The target is a DUF2171 domain-containing protein, and the binder is a nanobody (VHH). The site spans strands, a short helical segment and a loop near the target's N-terminus, and mixes hydrophobic with charged side chains.

Target sequence: MEEKIDRNDVIKKEARGLDDYDLGEVQEVDDKYVITKKGVVDKDRFYIPREKAIRFDEDKLWFDVSKDEAKAYKRD

Starting nanobody: QLQLVESGGGLVQAGGSMRLSCAASRNIANWLVGWHRQAPGKQRELVAKILLGLAYYADSVKGRFTISRDNTKNTVYLQMNSLKVEDTAVYYCAATDPSGSLTYWGQGTQVTVSS

In silico complex, binder last:
């Protein structure tokens, strides 16, 4: 039987960018984005294009996103 | 160390459907797995990829193709609906290990869409 992978498989996983940059924790996945939240201040949300996810290792979701690129994905 | 075998290709009429399979010689549950295609005279292009529950599709196939996996069979699928002549290509399966250091490729399966 073919098993469809649930989007919830990644919810609450730590998100990391290039050079182990902290992108916070996955909160939501929609049709275009993986949405993360970083830190104790709720104002750092990142809307990361789904295609940027490149591996799952060490119980973390890793993205091909530099610190500078992460600034472009930041939204309130 | 990892072998990938594509199957399911062949000849199909435009508007038809086809399902490709990529069988892996070992467990690939946490691997990034993608389908790529190369039409004659063109560069190889990413069609779809899947990592856990995250799927991505090229704009040219979005809404028509679905990538999925069955981890009990170490197999990834590409369901292709509403096929067009421009979908004609050799389709390749690729898998990248969890560390990101090694990518393995299958030998490809031909898909031909006739008008």
């Amino acid at each position: 039987m073919e098993e469809k992978i649930d989007r919830n498989d990644v919810i609450k996983k730590e998100a990391r960018g290039l050079d182990d940059y902290d992108l916070g924790e996955v909160q939501e996945v929609d049709d275009k984005y993986v949405i993360t939240k970083k830190g104790v201040v709720d104002k750092d949300r990142f809307y990361i294009p789904r295609e940027k996810a490149i591996r799952f290792d060490e119980d973390k979701l890793w993205f091909d996103v530099s610190k500078d690129e992460a600034k472009a994905y930041k939204r309130d | 160390q990892l072998q990938l075998v594509e199957s399911g290709g062949g000849l199909v009429q435009a508007g038809g459907s086809m399902r490709l399979s990529c069988a892996a010689s070992r467990n690939i549950a946490n691997w990034l797995v993608g389908w790529h295609r190369q039409a004659p005279g063109k560069q190889r292009e990413l069609v779809a990829k899947i990592l856990l529950g995250l799927a991505y599709y090229a704009d040219s196939v979005k809404g028509r193709f679905t990538i999925s996996r069955d981890n009990t069979k170490n197999t990834v699928y590409l369901q292709m609906n509403s096929l067009k002549v421009e979908d004609t290509a050799v389709y390749y399966c690729a898998a990248t290990d969890p560390s990101g250091s090694l990518t393995y490729w299958g030998q490809g399966t031909q898909v031909t869409v006739s008008s």

All structures and binding outcomes here are computational predictions, and none comes from an experiment. Numbering is sequential along each chain, not by an antibody scheme. Each mutant is made from and compared with the parent, the best design up to that point.

The first mutant, L51I+L52I, alters CDR2, where Leu51 rests against target Ala53, Ile54, Arg55 and Leu61, and Leu52 against target Val10 and Phe56. Predicted binding is essentially unchanged, and the starting design remains the parent. Ile51 exchanges target Leu61 for Phe56, and Ile52 adds target Asp9. Binder Ile50 reaches target Ile5, while binder Leu32 leaves target Ile54. These gains and losses may roughly cancel.

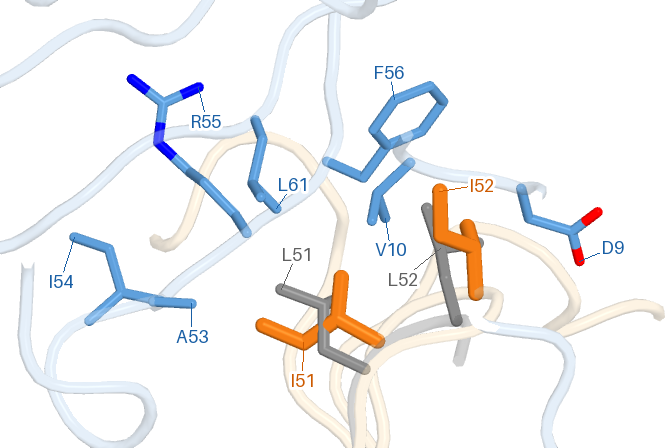
L51I+L52I near target Val10, Ile54, Phe56 and Leu61, with old side chains gray, new ones orange and target residues blue. Only one of the repeated predictions is pictured each time, with dashes for its possible hydrogen bonds; the discussion ignores those that don't recur across predictions.

N30W+L52I replaces CDR1 Asn30, which grazes target Phe56, and Leu52, which contacts target Val10 and Phe56. The pair is predicted to weaken binding greatly and is dropped. No reliable pose emerges. Tryptophan may crowd the interface, but its effect cannot be separated from that of the isoleucine here.

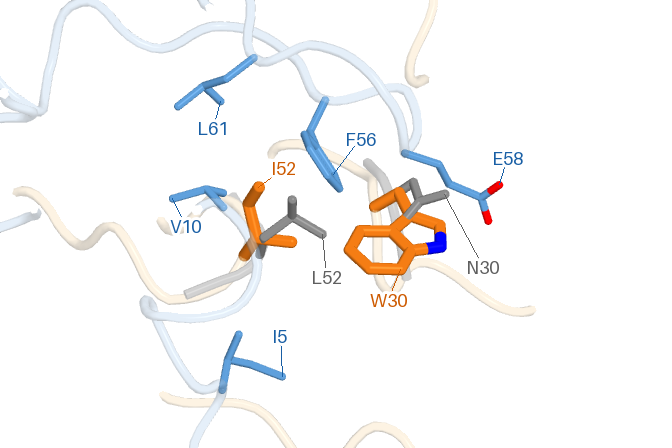
N30W+L52I with target Ile5, Val10, Phe56 and Glu58.

In G53S+D97T, the original CDR2 Gly53 only brushes target Ile5, Asp6, Asp9 and Arg50, and CDR3 Asp97 has no persistent contact. This mutant is expected to be a stronger binder and becomes the parent. Ser53 lies against target Arg7 and hydrogen-bonds to Asp9, including through backbone, whereas Thr97 stays unengaged. A small hydroxyl side chain securing the target's polar loop is a plausible explanation, although the substitutions arrive together.

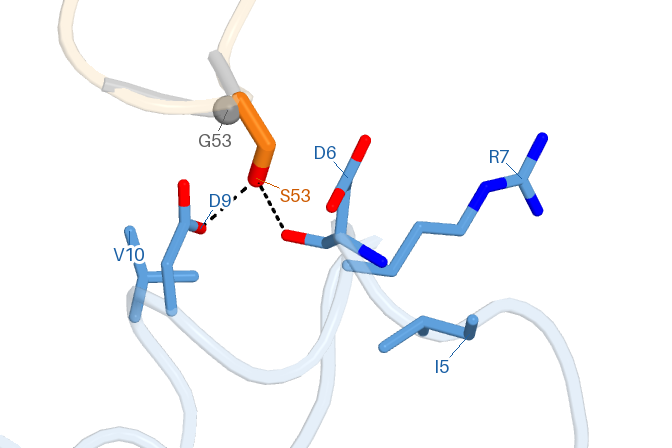
G53S beside target Ile5, Asp6, Arg7 and Asp9.

L54H changes the CDR2 leucine seated among target Val10, Val29, Val34 and Leu61. It is predicted to destabilize the complex severely and is not kept. The mutant cannot be placed with confidence. A polar imidazole is probably a poor match for this aliphatic pocket, whose side chains offer no hydrogen bonds to repay its burial.

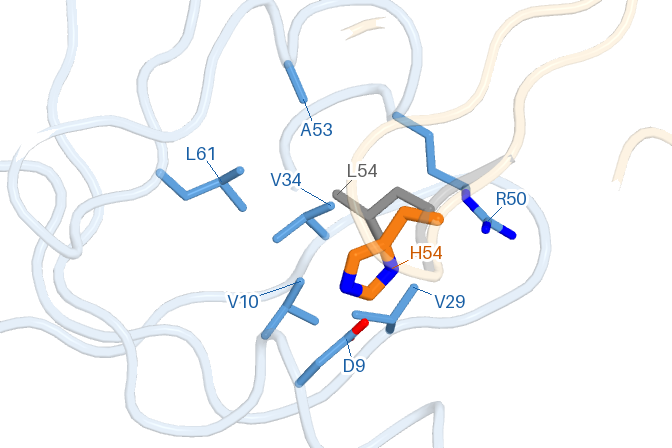
L54H overlaid on the parent's pose, among target Val10, Val29, Val34 and Leu61.

K49N+L54M alters the same pocket leucine along with CDR2 Lys49, which lies along target Glu51 and hydrogen-bonds to its backbone. Predicted binding is sharply reduced, so the parent stands. The binding geometry is uncertain. Asparagine may be too short to reach that backbone, and flexible methionine may fill the pocket less well than leucine; either or both could matter.

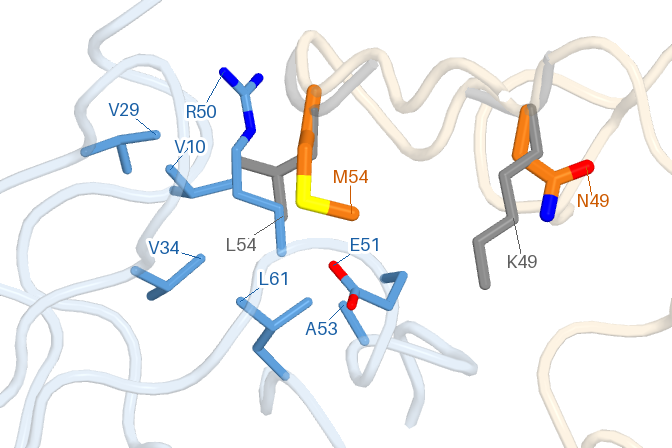
K49N+L54M overlaid on the parent's pose, with target Val10, Val29, Val34, Glu51 and Leu61.

L51F puts an aromatic ring in place of Leu51, which in this parent touches target Ala53, Arg55 and Leu61. The substitution is expected to reduce affinity greatly and is discarded. With no dependable pose, the cause can only be inferred: the space against the target strand may be too tight for a larger, rigid side chain.

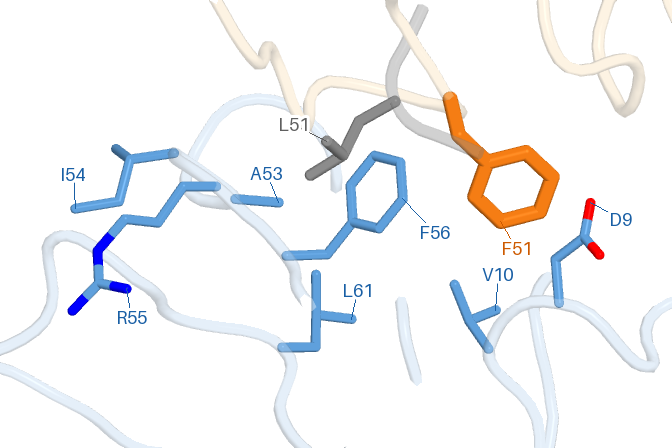
L51F near target Ala53, Ile54, Arg55 and Leu61.

L52I now appears alone, at the leucine contacting target Val10 and Phe56. It is predicted to weaken binding, and the parent is retained. Ile52 keeps those partners and adds target Asp9, but binder Ser53 loses its hydrogen bonds to Asp9. Branching close to the backbone may disturb the neighboring serine's alignment.

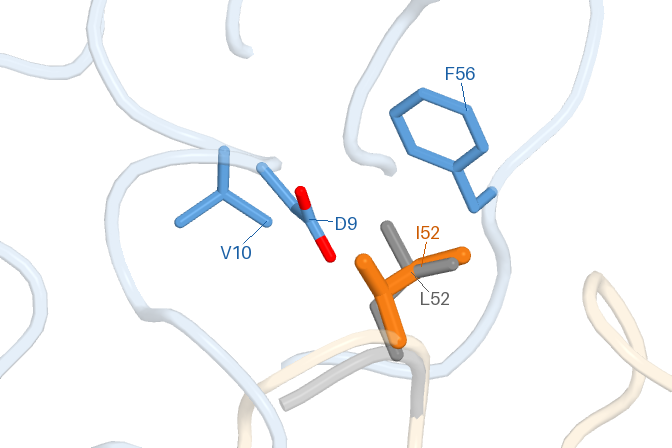
L52I with target Asp9, Val10 and Phe56.

L52S+Y56K replaces that leucine and CDR2 Tyr56, which leans on target Glu51. The mutant is expected to be a much weaker binder and is set aside. No trustworthy pose is obtained. Serine would offer little nonpolar surface to target Val10 and Phe56, and lysine, despite a charge complementary to glutamate, may not replace the packing of a ring.

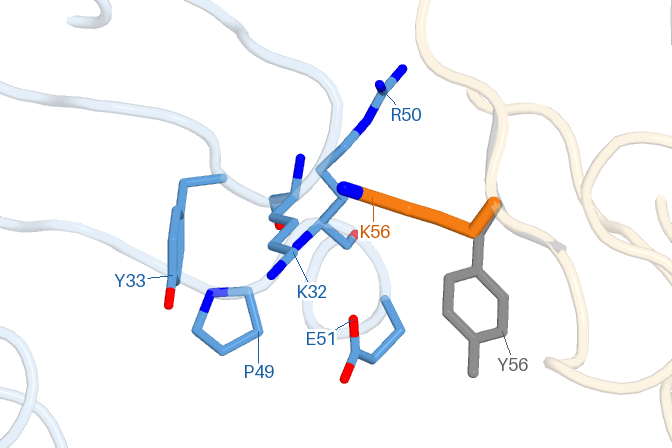
Y56K overlaid on the parent's pose, near target Tyr33, Pro49, Arg50 and Glu51.

T97D+L102K concerns CDR3 Thr97 and Leu102, neither in steady contact with the target. Predicted binding is about the same, and the parent stays. The new residues also make no lasting contact. Tolerance of the restored Asp97 suggests that Ser53 supplied the earlier gain, though the accompanying lysine prevents a clean comparison.

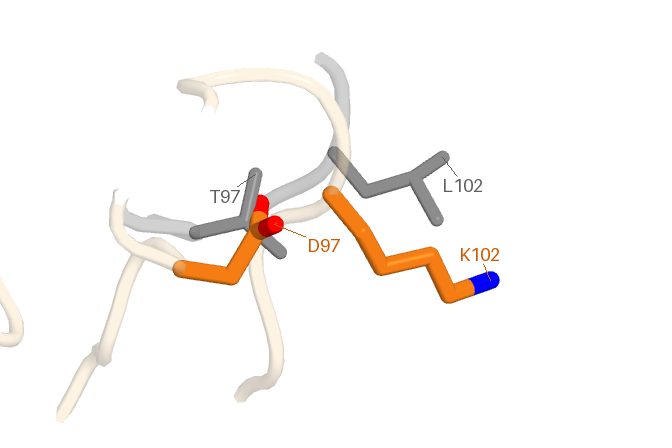
T97D+L102K, with no target residue close enough to be drawn.

A29R+Y56F changes CDR1 Ala29, which has no stable target partner, and removes the hydroxyl from Tyr56, next to target Glu51. Together they are expected to enhance affinity, and both are carried forward. Binder Phe56 still rests on Glu51, and Arg29 gains no steady contact. The ring appears sufficient for this packing, but the contacts do not explain the improvement.

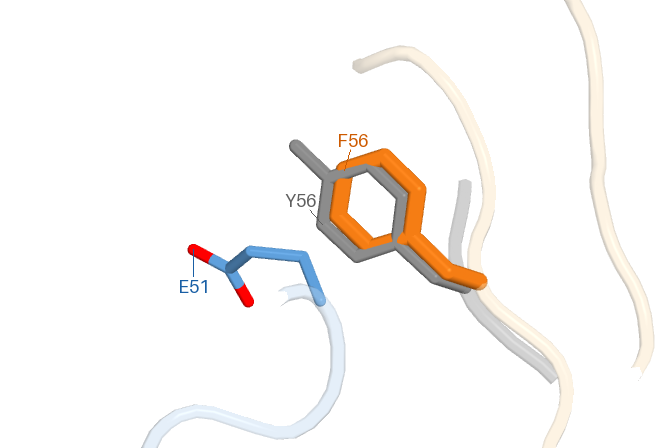
Y56F beside target Glu51.

Y57E introduces an acid at CDR2 Tyr57, which does not consistently touch the target. Predicted binding is improved, making this mutant the parent. Glu57 forms no persistent contact either, so the cause is unclear; longer-range electrostatics or an effect on the binder's conformation is possible.

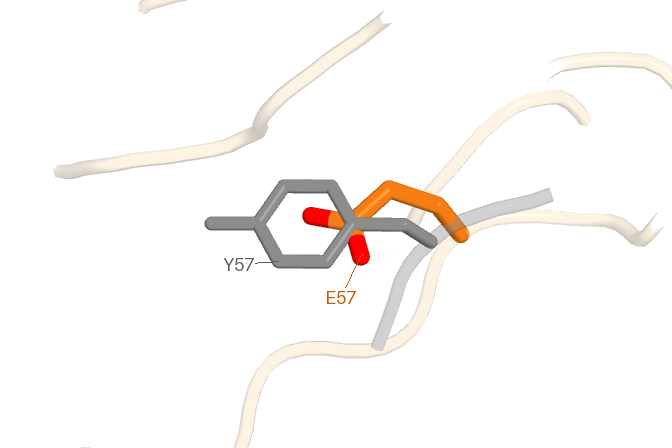
Y57E, with no target residue within drawing distance.

L52Y+P98M replaces Leu52, now against target Asp9, Val10 and Phe56, and CDR3 Pro98, against target Asp57. The combination is predicted to destabilize the complex markedly and is not adopted. Tyr52 keeps the same partners, but Met98 only skims target Arg55, Phe56 and Asp57. Binder Leu51 also loses target Ile54, and framework Arg69 loses target Ile5. The bulk of tyrosine, the loss of proline's rigidity, or both may shift how the nanobody sits.

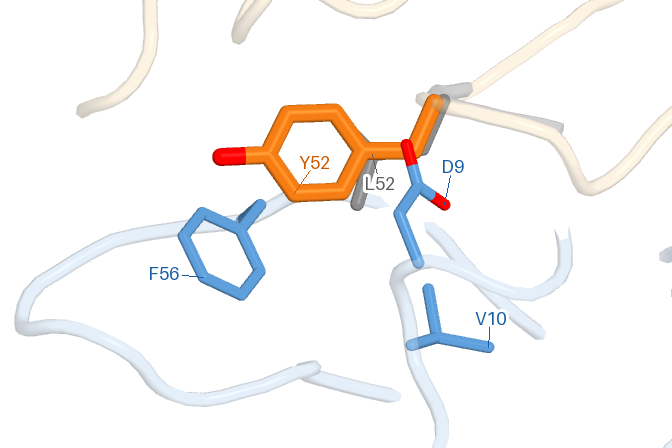
L52Y with target Asp9, Val10 and Phe56.

L32Y enlarges the CDR1 leucine that meets target Ile54. A far weaker binder is expected, and leucine is retained. Tyr32 still meets Ile54, so the contacts alone do not account for the loss. The longer, more polar side chain may be difficult to accommodate there.

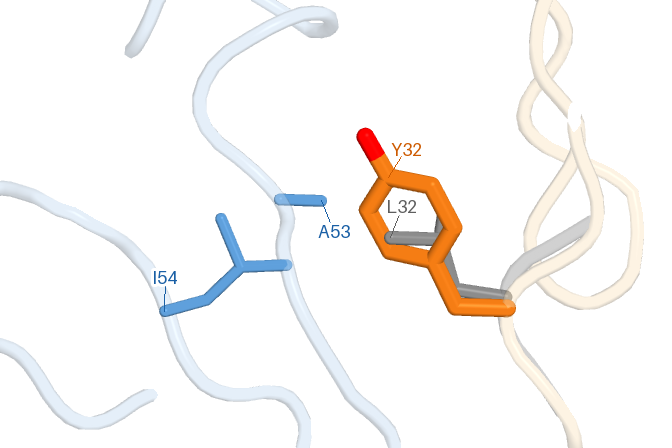
L32Y next to target Ala53 and Ile54.

S53G+F56Y restores two starting residues. In the parent, Ser53 touches target Ile5 and hydrogen-bonds to Asp9, while binder Phe56 contacts target Glu51. Predicted binding is reduced, and the parent is kept. Gly53 makes only glancing contacts, whereas Tyr56 preserves the packing on Glu51. The missing hydrogen bonds are the likelier cause, although a contribution from position 56 cannot be excluded.

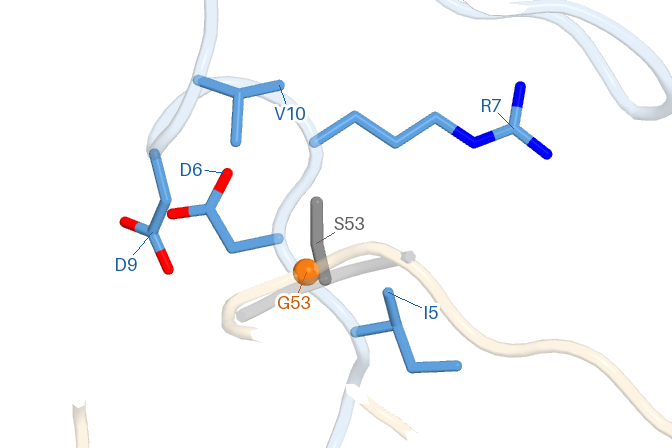
S53G near target Ile5, Asp6, Arg7 and Asp9.

L52R+A55Y substitutes Leu52, in contact with target Asp9, Val10 and Phe56, and CDR2 Ala55, which makes a backbone hydrogen bond to target Arg50. The pair leaves predicted binding about level and does not displace the parent. Arg52 loses Val10 but keeps the other partners and hydrogen-bonds to the Asp9 backbone. Tyr55 retains the bond to Arg50 and also packs against it, and binder Leu51 gains target Phe56. These additions may offset the lost hydrophobic contact.

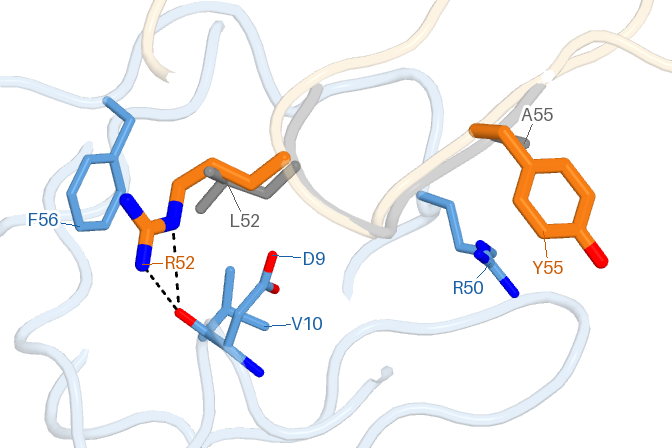
L52R+A55Y with target Asp9, Val10, Arg50 and Phe56.

G100R adds a long side chain at CDR3 Gly100, which lightly contacts target Arg55. It is expected to reduce affinity and is not retained. Arg100 lies against target Ile54 and Arg55 and hydrogen-bonds to the Ile54 backbone. Binder Asn71 and Thr72 engage target Glu2 through Lys4, while binder Leu32 loses Ile54. That loss, reduced loop flexibility or repulsion from Arg55 may outweigh the new contacts.

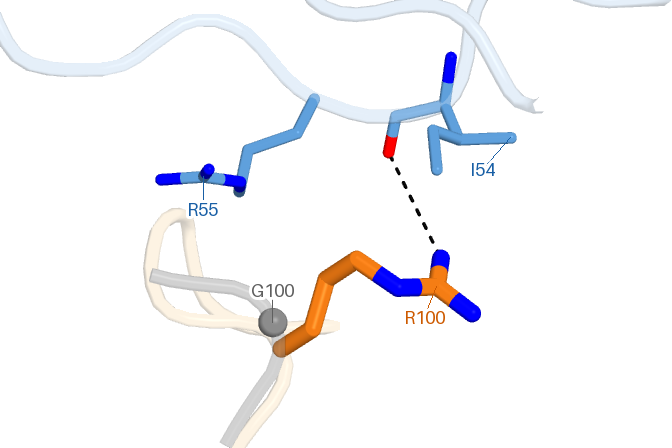
G100R beside target Ile54 and Arg55.

The best design overall is A29R+G53S+Y56F+Y57E+D97T. It is expected to be a much stronger binder than the starting nanobody, and its interface is modelled with confidence.

Final nanobody: QLQLVESGGGLVQAGGSMRLSCAASRNIRNWLVGWHRQAPGKQRELVAKILLSLAFEADSVKGRFTISRDNTKNTVYLQMNSLKVEDTAVYYCAATTPSGSLTYWGQGTQVTVSS

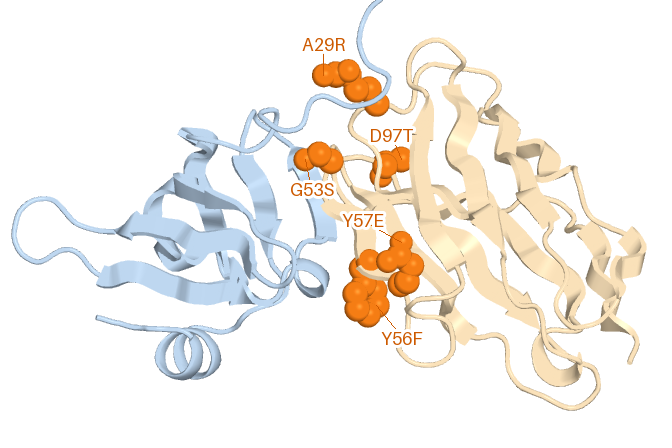
The final complex, with the target pale blue, the binder pale orange and side chains that differ from the start as orange spheres.

The predictions favor an interface carried by CDR2, with aliphatic side chains at its center: Leu54 in the pocket of target Val10, Val29, Val34 and Leu61, Leu51 along target Ala53 to Arg55, and Leu52 on target Asp9, Val10 and Phe56. Around these, the favored design has a small hydrogen-bonding Ser53 at target Asp9, a long Lys49 reaching the backbone of target Glu51 and Ala53, a backbone bond from binder position 55 to target Arg50, and an aromatic ring at binder position 56 on target Glu51. Binder Asn30, Leu32, Arg69 and Pro98 add support at target Phe56, Ile54, Ile5 and Asp57, respectively. Binder Glu57 is favored without steady contact, while the separate value of Arg29 and Thr97 is unresolved.

In the binder, the predictions argue against histidine at 54, aromatic replacements for Leu32 or Leu51, isoleucine alone at 52 and arginine at 100. On the whole they favor preserving the leucine packing and adding a compact polar contact beside it, since larger side chains bring no predicted advantage at this interface merely by touching more of the target.